Mutations at the interface of a nanobody designed against a EutQ family protein

The target was an ethanolamine utilization EutQ family protein from Pseudomonadota, with the sequence: MSSKPFQYKKQAIKDSQPSMNVAGVPAWLGDTFISADADKRICAGFFRLEKGNALNYSYDYEEMKIVVEGTFIISDDTGQKVTATVGDVLYFPSGSNIKFETPDHAIGFFCGQRVPL

The starting nanobody, numbered sequentially along its chain, was: EVQLVESGGGLVKPGGSLRLSCAASGFTGNFFLMAWFRQAPGKEREFVSAISLRGSTHYADSVKGRFTISRDNAKNSLYLQMNSLRAEDTAVYYCAAAPKAPARVDNANKFGYWGQGTLVTVSS

A model of the two together, with the target as the first chain:
Amino acid sequence: MSSKPFQYKKQAIKDSQPSMNVAGVPAWLGDTFISADADKRICAGFFRLEKGNALNYSYDYEEMKIVVEGTFIISDDTGQKVTATVGDVLYFPSGSNIKFETPDHAIGFFCGQRVPL
Amino acid sequence: EVQLVESGGGLVKPGGSLRLSCAASGFTGNFFLMAWFRQAPGKEREFVSAISLRGSTHYADSVKGRFTISRDNAKNSLYLQMNSLRAEDTAVYYCAAAPKAPARVDNANKFGYWGQGTLVTVSS
């Protein structure tokens, strides 16, 4: 059995991401890499939010996120609210309902187990 | 309100081809995921194929290489080109749509919108 090469995308944080196309919400989201095995699926990439209307998002899958630029203000329907900055890590379990806001802009790197974008 | 309407079903001989269409109306914007499911008499509904808003495609093993899914986001329409049809493909085919990305393509419970179905019969 031959080994599989790793893959590399230099400076992927700088890639343009497609708009999420949520009316009035300045949010962009894209997959950088997608693992091949659907039973062990990992979709990873970048999420950008700019100042404006909040993004409300319901997770039907598991996702981890690290803040890599700027500041997110993140709250859920259980009453939690945090201000997350560079280096902060978040876990969004399936079934969670999350509100994302930013005072200026924010970029997160995510890793989620979902259908590719 | 939101409606999904399938068309293109019919009777075809083994080895033949059909093209199914599904037109969506009443939804502002585009669904993240659109899919075909099918149900044969006496069997549970099974996943056939799905396509994401950005074009990622998924196929059940039983149809891979024979069926091709596509979508037209401007028309909010979904298509299934079915080639090399077999008797086992006989079923009612349903169009389904999900506004958001589910964890898996094959979990029917995660599709919020469904068509009424179109019958495909593959018979000599």

All structures and binding outcomes described here were computed, and none has been confirmed by experiment.

The first round combined L33M in CDR1 with S56V in CDR2, and the variant was predicted to bind more weakly than the starting design. L33 had rested against target V115, while S56 had hydrogen bonded to the backbone of target L117, which a valine side chain cannot do. The variant could not be placed reliably on the target, so the cause remained unclear, and the starting design stayed the incumbent.

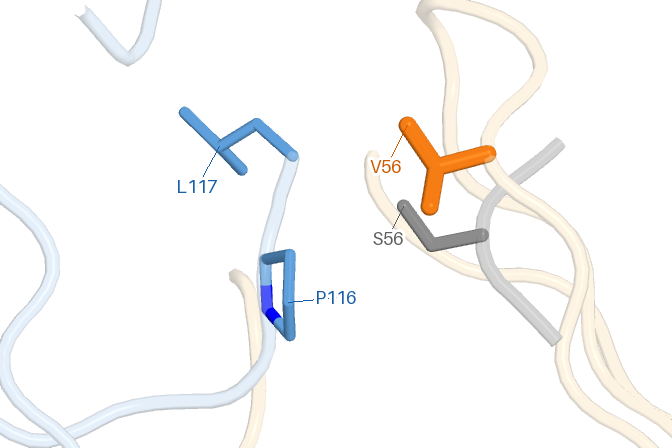
S56V is shown beside target P116 and L117, with the old side chain in gray, the new one in orange and target residues in blue. Dashes in these pictures mark polar contacts in a single prediction; only those that persist from model to model count as bonds in the text.

In round two, H58V in CDR2 was expected to hurt binding. The histidine had lain against target P116, which the shorter valine may not have reached, but there was no dependable model of the complex to show this. H58 was retained.

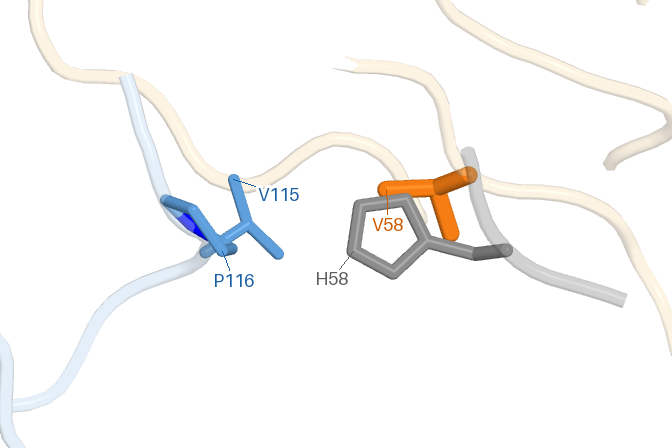
H58V is shown with target V115 and P116.

Round three paired S52T in CDR2 with A103T in CDR3 and was computed to be unfavorable. S52 had grazed target P116 and L117, and A103 had sat lightly against target D60, Y61 and Q113 to V115. Branched threonines may have crowded these sites, although the binding geometry was too uncertain to tell. Neither was kept.

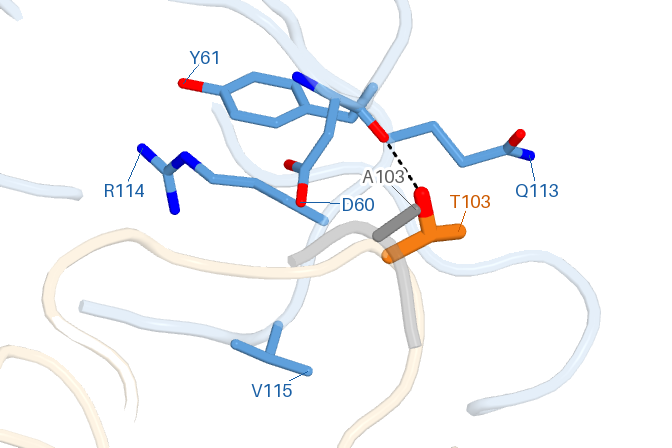
A103T is shown near target D60, Y61 and Q113 to V115.

With K100F and P102L in CDR3, the design from round four was predicted to bind far more tightly and became the incumbent. K100 had only brushed target S58, whereas F100 packed against both Y57 and S58 on that strand. L102 preserved the proline's main-chain hydrogen bond with target V115 and lay against target D60. Binder A101 and A103 also gained backbone hydrogen bonds to target Y57 and D60, respectively, although some contacts disappeared, including the salt bridge from binder R104 to target D39. An aromatic ring plausibly suited the strand surface, and removing proline may have let the loop settle, but neither mutation was tested alone.

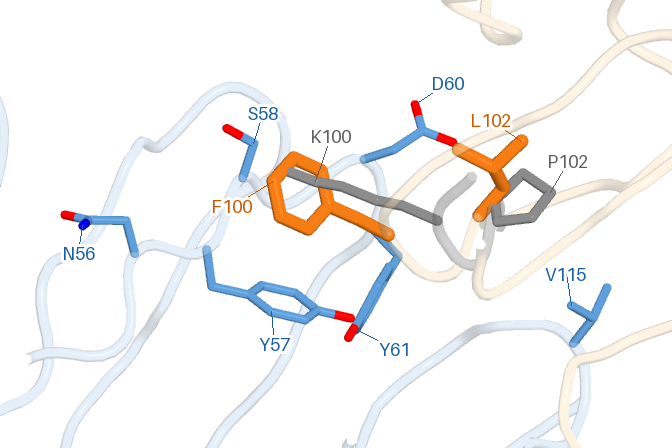
K100F and P102L are shown with target N56 to S58, D60, Y61 and V115.

Round five introduced S56W in CDR2, and the modelled interaction got stronger. In the incumbent, the serine made only glancing contact with target P116 and L117. The broad indole covered target V115 and P116, while binder H58 lost its contact with that valine. Burial of this nonpolar patch was the likely benefit, and W56 was carried forward.

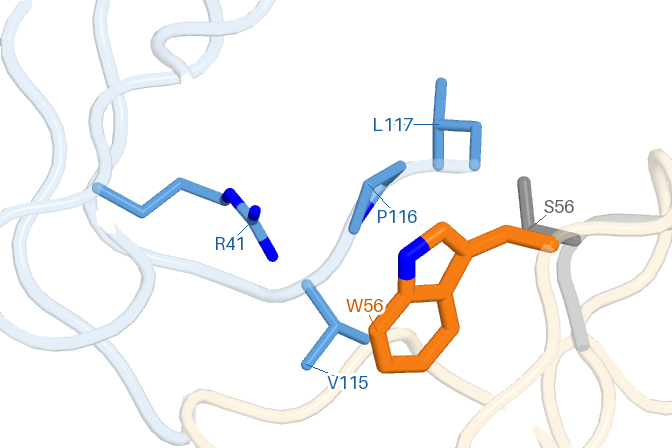
S56W is shown with target R41 and V115 to L117.

The L102H variant of round six was expected to be a far weaker binder and was discarded. Histidine kept the main-chain bond with target V115 but lost the packing against target D60. Hydrogen bonds from binder N30 to target N21 and from binder R54 to target L29 also vanished, as did the contact of binder L33 with target V115. The more polar ring may have shifted the whole nanobody, at a cost that new packing by binder S52 and F100 did not repay.

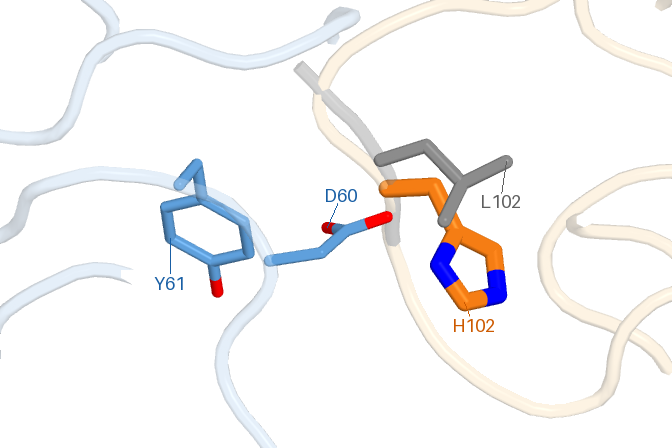
L102H is shown beside target D60 and Y61.

In round seven, A98S and A101L in CDR3 were together expected to help, and both entered the incumbent. Position 98 had no persistent contact with the target before or after. L101 retained the backbone hydrogen bond to target Y57 and reached target R114 and L117, and binder S52 also came to rest on L117. The added nonpolar contact offered one explanation, but an indirect effect of S98 on the loop could not be excluded.

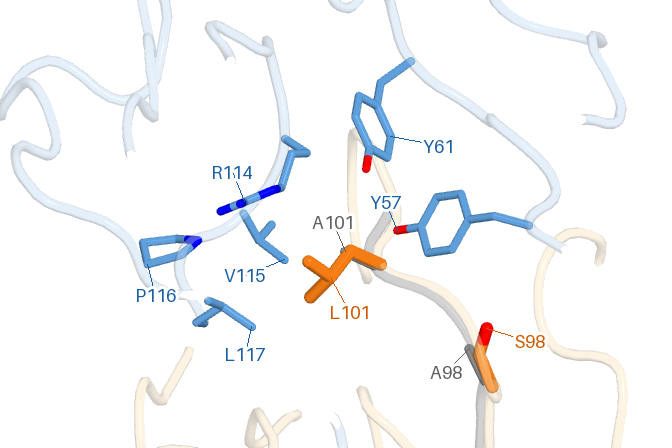
A98S and A101L are shown with target Y57, Y61 and R114 to L117.

Round eight tested L101W, which was computed to be strongly unfavorable. Tryptophan touched the same target residues as leucine, yet in CDR1, N30 lost its main-chain bond with target N21, and F32 lost its packing against target L29 and L117. The bulky ring probably fitted only by displacing the neighboring loop, and L101 stayed.

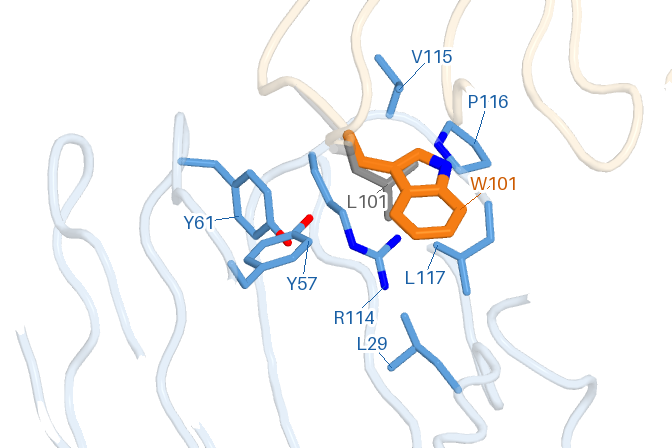
L101W is shown among target L29, Y57, Y61 and R114 to L117.

When L33F and W56F were combined in round nine, the modelled interaction got much weaker. F33 still met target V115, but F56 held only target P116, and binder H58 regained its contact with the valine. Binder N30 lost its hydrogen bonds to target N21, and binder F32 parted from target L29. Added bulk at position 33 may have disturbed CDR1 while the smaller ring at 56 covered less surface. The pair was dropped.

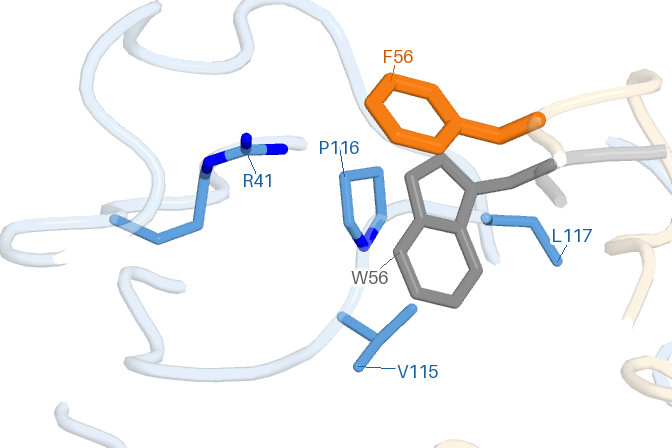
W56F is shown with target R41 and V115 to L117.

Round ten brought N30Y in CDR1 and L102K in CDR3, a pair expected to hurt binding. Tyrosine still touched target N21 but lacked the asparagine's side-chain and main-chain hydrogen bonds. K102 kept the leucine's contacts without forming a salt bridge to target D60, and binder K110 ceased to pack against that aspartate. Either mutation could have been responsible, and the incumbent stood.

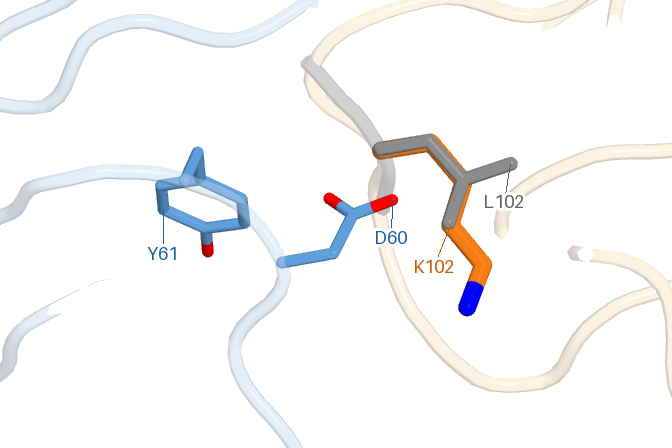
L102K is shown next to target D60 and Y61.

In round eleven, F32L in CDR1 and L101S in CDR3 left predicted binding about unchanged. F32 had packed among target M20, L29, Y57 and L117, whereas L32 merely skimmed M20 and Y57. S101 kept the backbone bond to target Y57 but gave up target R114 and L117. The contacts did not explain why these losses were tolerated, and the result cautioned against crediting round seven to leucine packing alone. The incumbent kept F32 and L101.

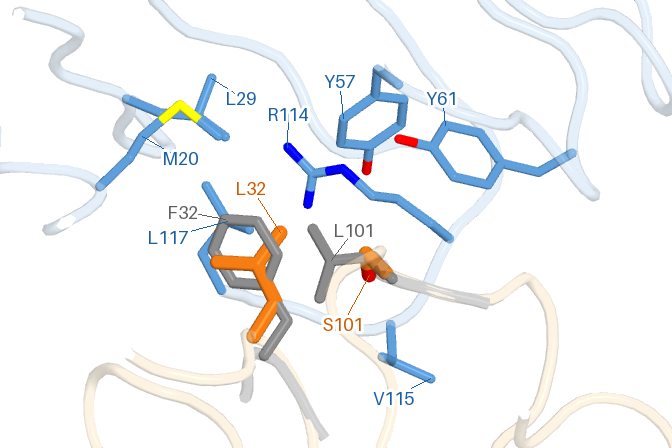
F32L and L101S are shown with target M20, L29, Y57, R114 and L117.

The W56L design of round twelve was predicted to bind more weakly and was set aside. Like phenylalanine, leucine reached target P116 but not V115. Binder S52 also lost its hold on target L117, and binder K110 its salt bridge to target D60. This single mutation suggested that position 56 needed the breadth of tryptophan as well as nonpolar character.

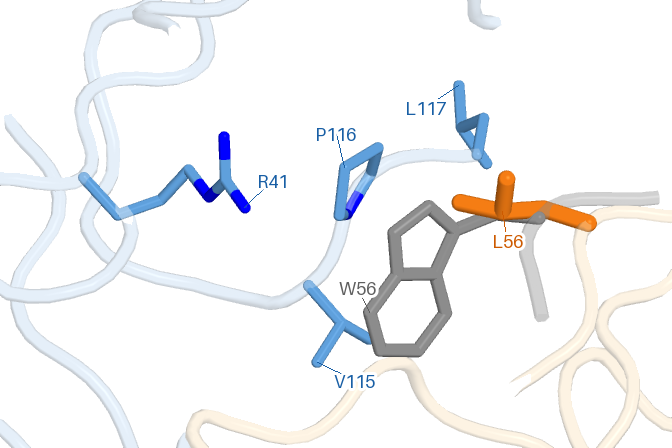
W56L is shown near target R41 and V115 to L117.

Round thirteen made L102V, which was computed to be unfavorable. Valine preserved both the packing against target D60 and the main-chain bond with target V115, so the contacts gave no clear reason. Its shorter, beta-branched side chain may have fitted the site or the loop less well, and leucine was retained.

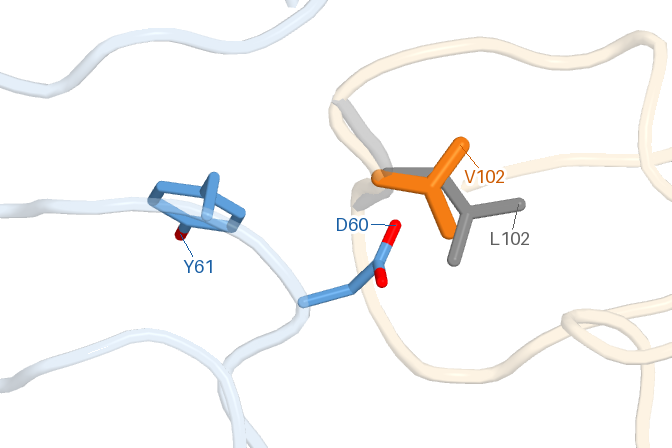
L102V is shown with target D60 and Y61.

Carrying R54Y in CDR2 and F100H in CDR3, the variant from round fourteen was expected to be a weaker binder. Y54 maintained packing with target P18 and L117 and a hydrogen bond to the backbone of target S19, but lost the arginine's bond to the backbone of target L29. H100 stayed against target Y57 and S58 and even added a hydrogen bond to the latter's backbone. The cost may have come from losing arginine's multiple donors or from a less hydrophobic ring at position 100. Neither mutation was adopted.

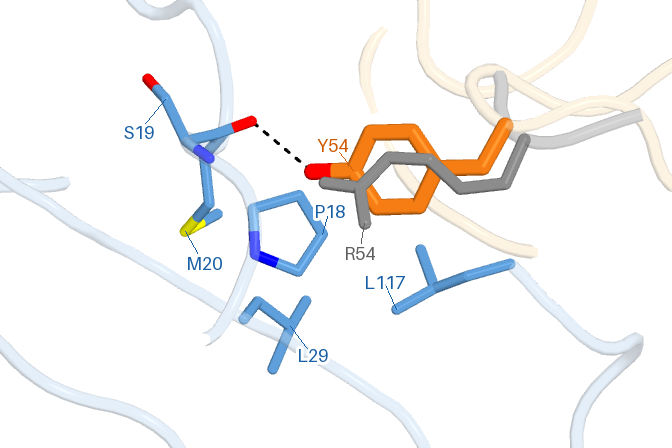
R54Y is shown with target P18, S19, M20, L29 and L117.

In round fifteen, T28A in CDR1 and L53Q in CDR2 were computed to be roughly neutral. Alanine reduced the threonine's packing against target A23 to a light touch, and glutamine, like leucine, only skirted target M20 and N21. Binder F32 and S52 lost packing with target L29 and L117, respectively, without evident cost. Both mutated positions appeared peripheral, and the incumbent was unchanged.

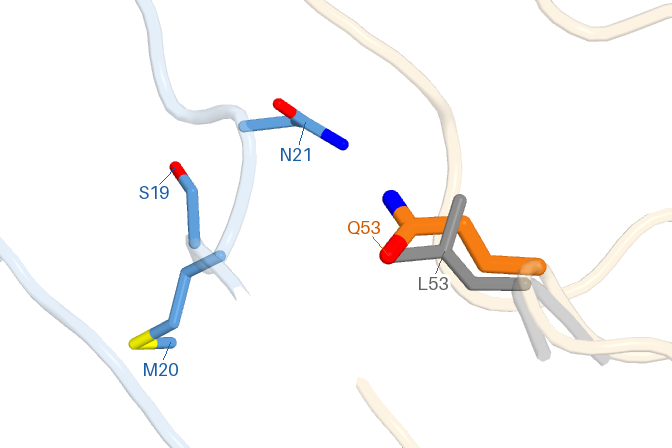
L53Q is shown beside target S19, M20 and N21.

The best design overall was that of round seven, carrying S56W, A98S, K100F, A101L and P102L. Its interface was modelled with confidence, and it was predicted to bind far more tightly than the starting nanobody. Its sequence was: EVQLVESGGGLVKPGGSLRLSCAASGFTGNFFLMAWFRQAPGKEREFVSAISLRGWTHYADSVKGRFTISRDNAKNSLYLQMNSLRAEDTAVYYCAASPFLLARVDNANKFGYWGQGTLVTVSS

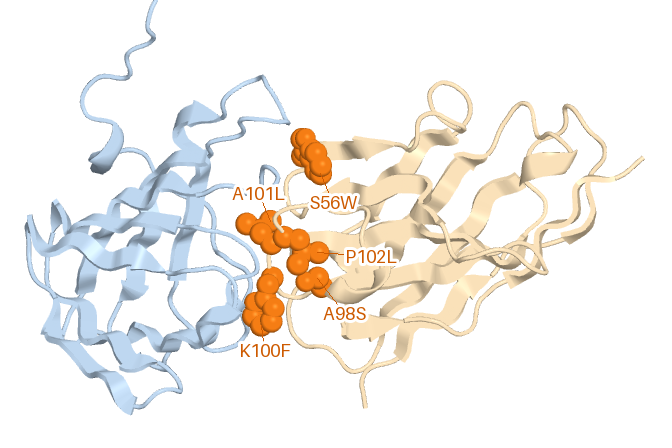
The final complex is shown with the target in pale blue, the binder in pale orange and the side chains that differ from the start as orange spheres.

Taken together, the predictions favored a CDR3 whose backbone hydrogen bonded to target Y57, D60 and V115, with phenylalanine at binder position 100 against target Y57 and S58, and leucine at 102 against target D60. In CDR2 they favored tryptophan at 56, spanning target V115 and P116. Single mutations supported L102 and W56 most directly. Paired mutations gave less direct support to F100, to leucine at 33, and to the hydrogen-bonding side chains of binder N30 and R54, which engaged target N21 and the backbone of target S19 and L29. Binder positions 28, 32 and 53 tolerated the changes tried, and 101 accepted leucine or, alongside F32L, serine. The predictions argued against tryptophan at 101, histidine or valine at 102, valine at 58 and smaller side chains at 56, and more generally against changes that kept their local contacts while loosening the neighboring loops.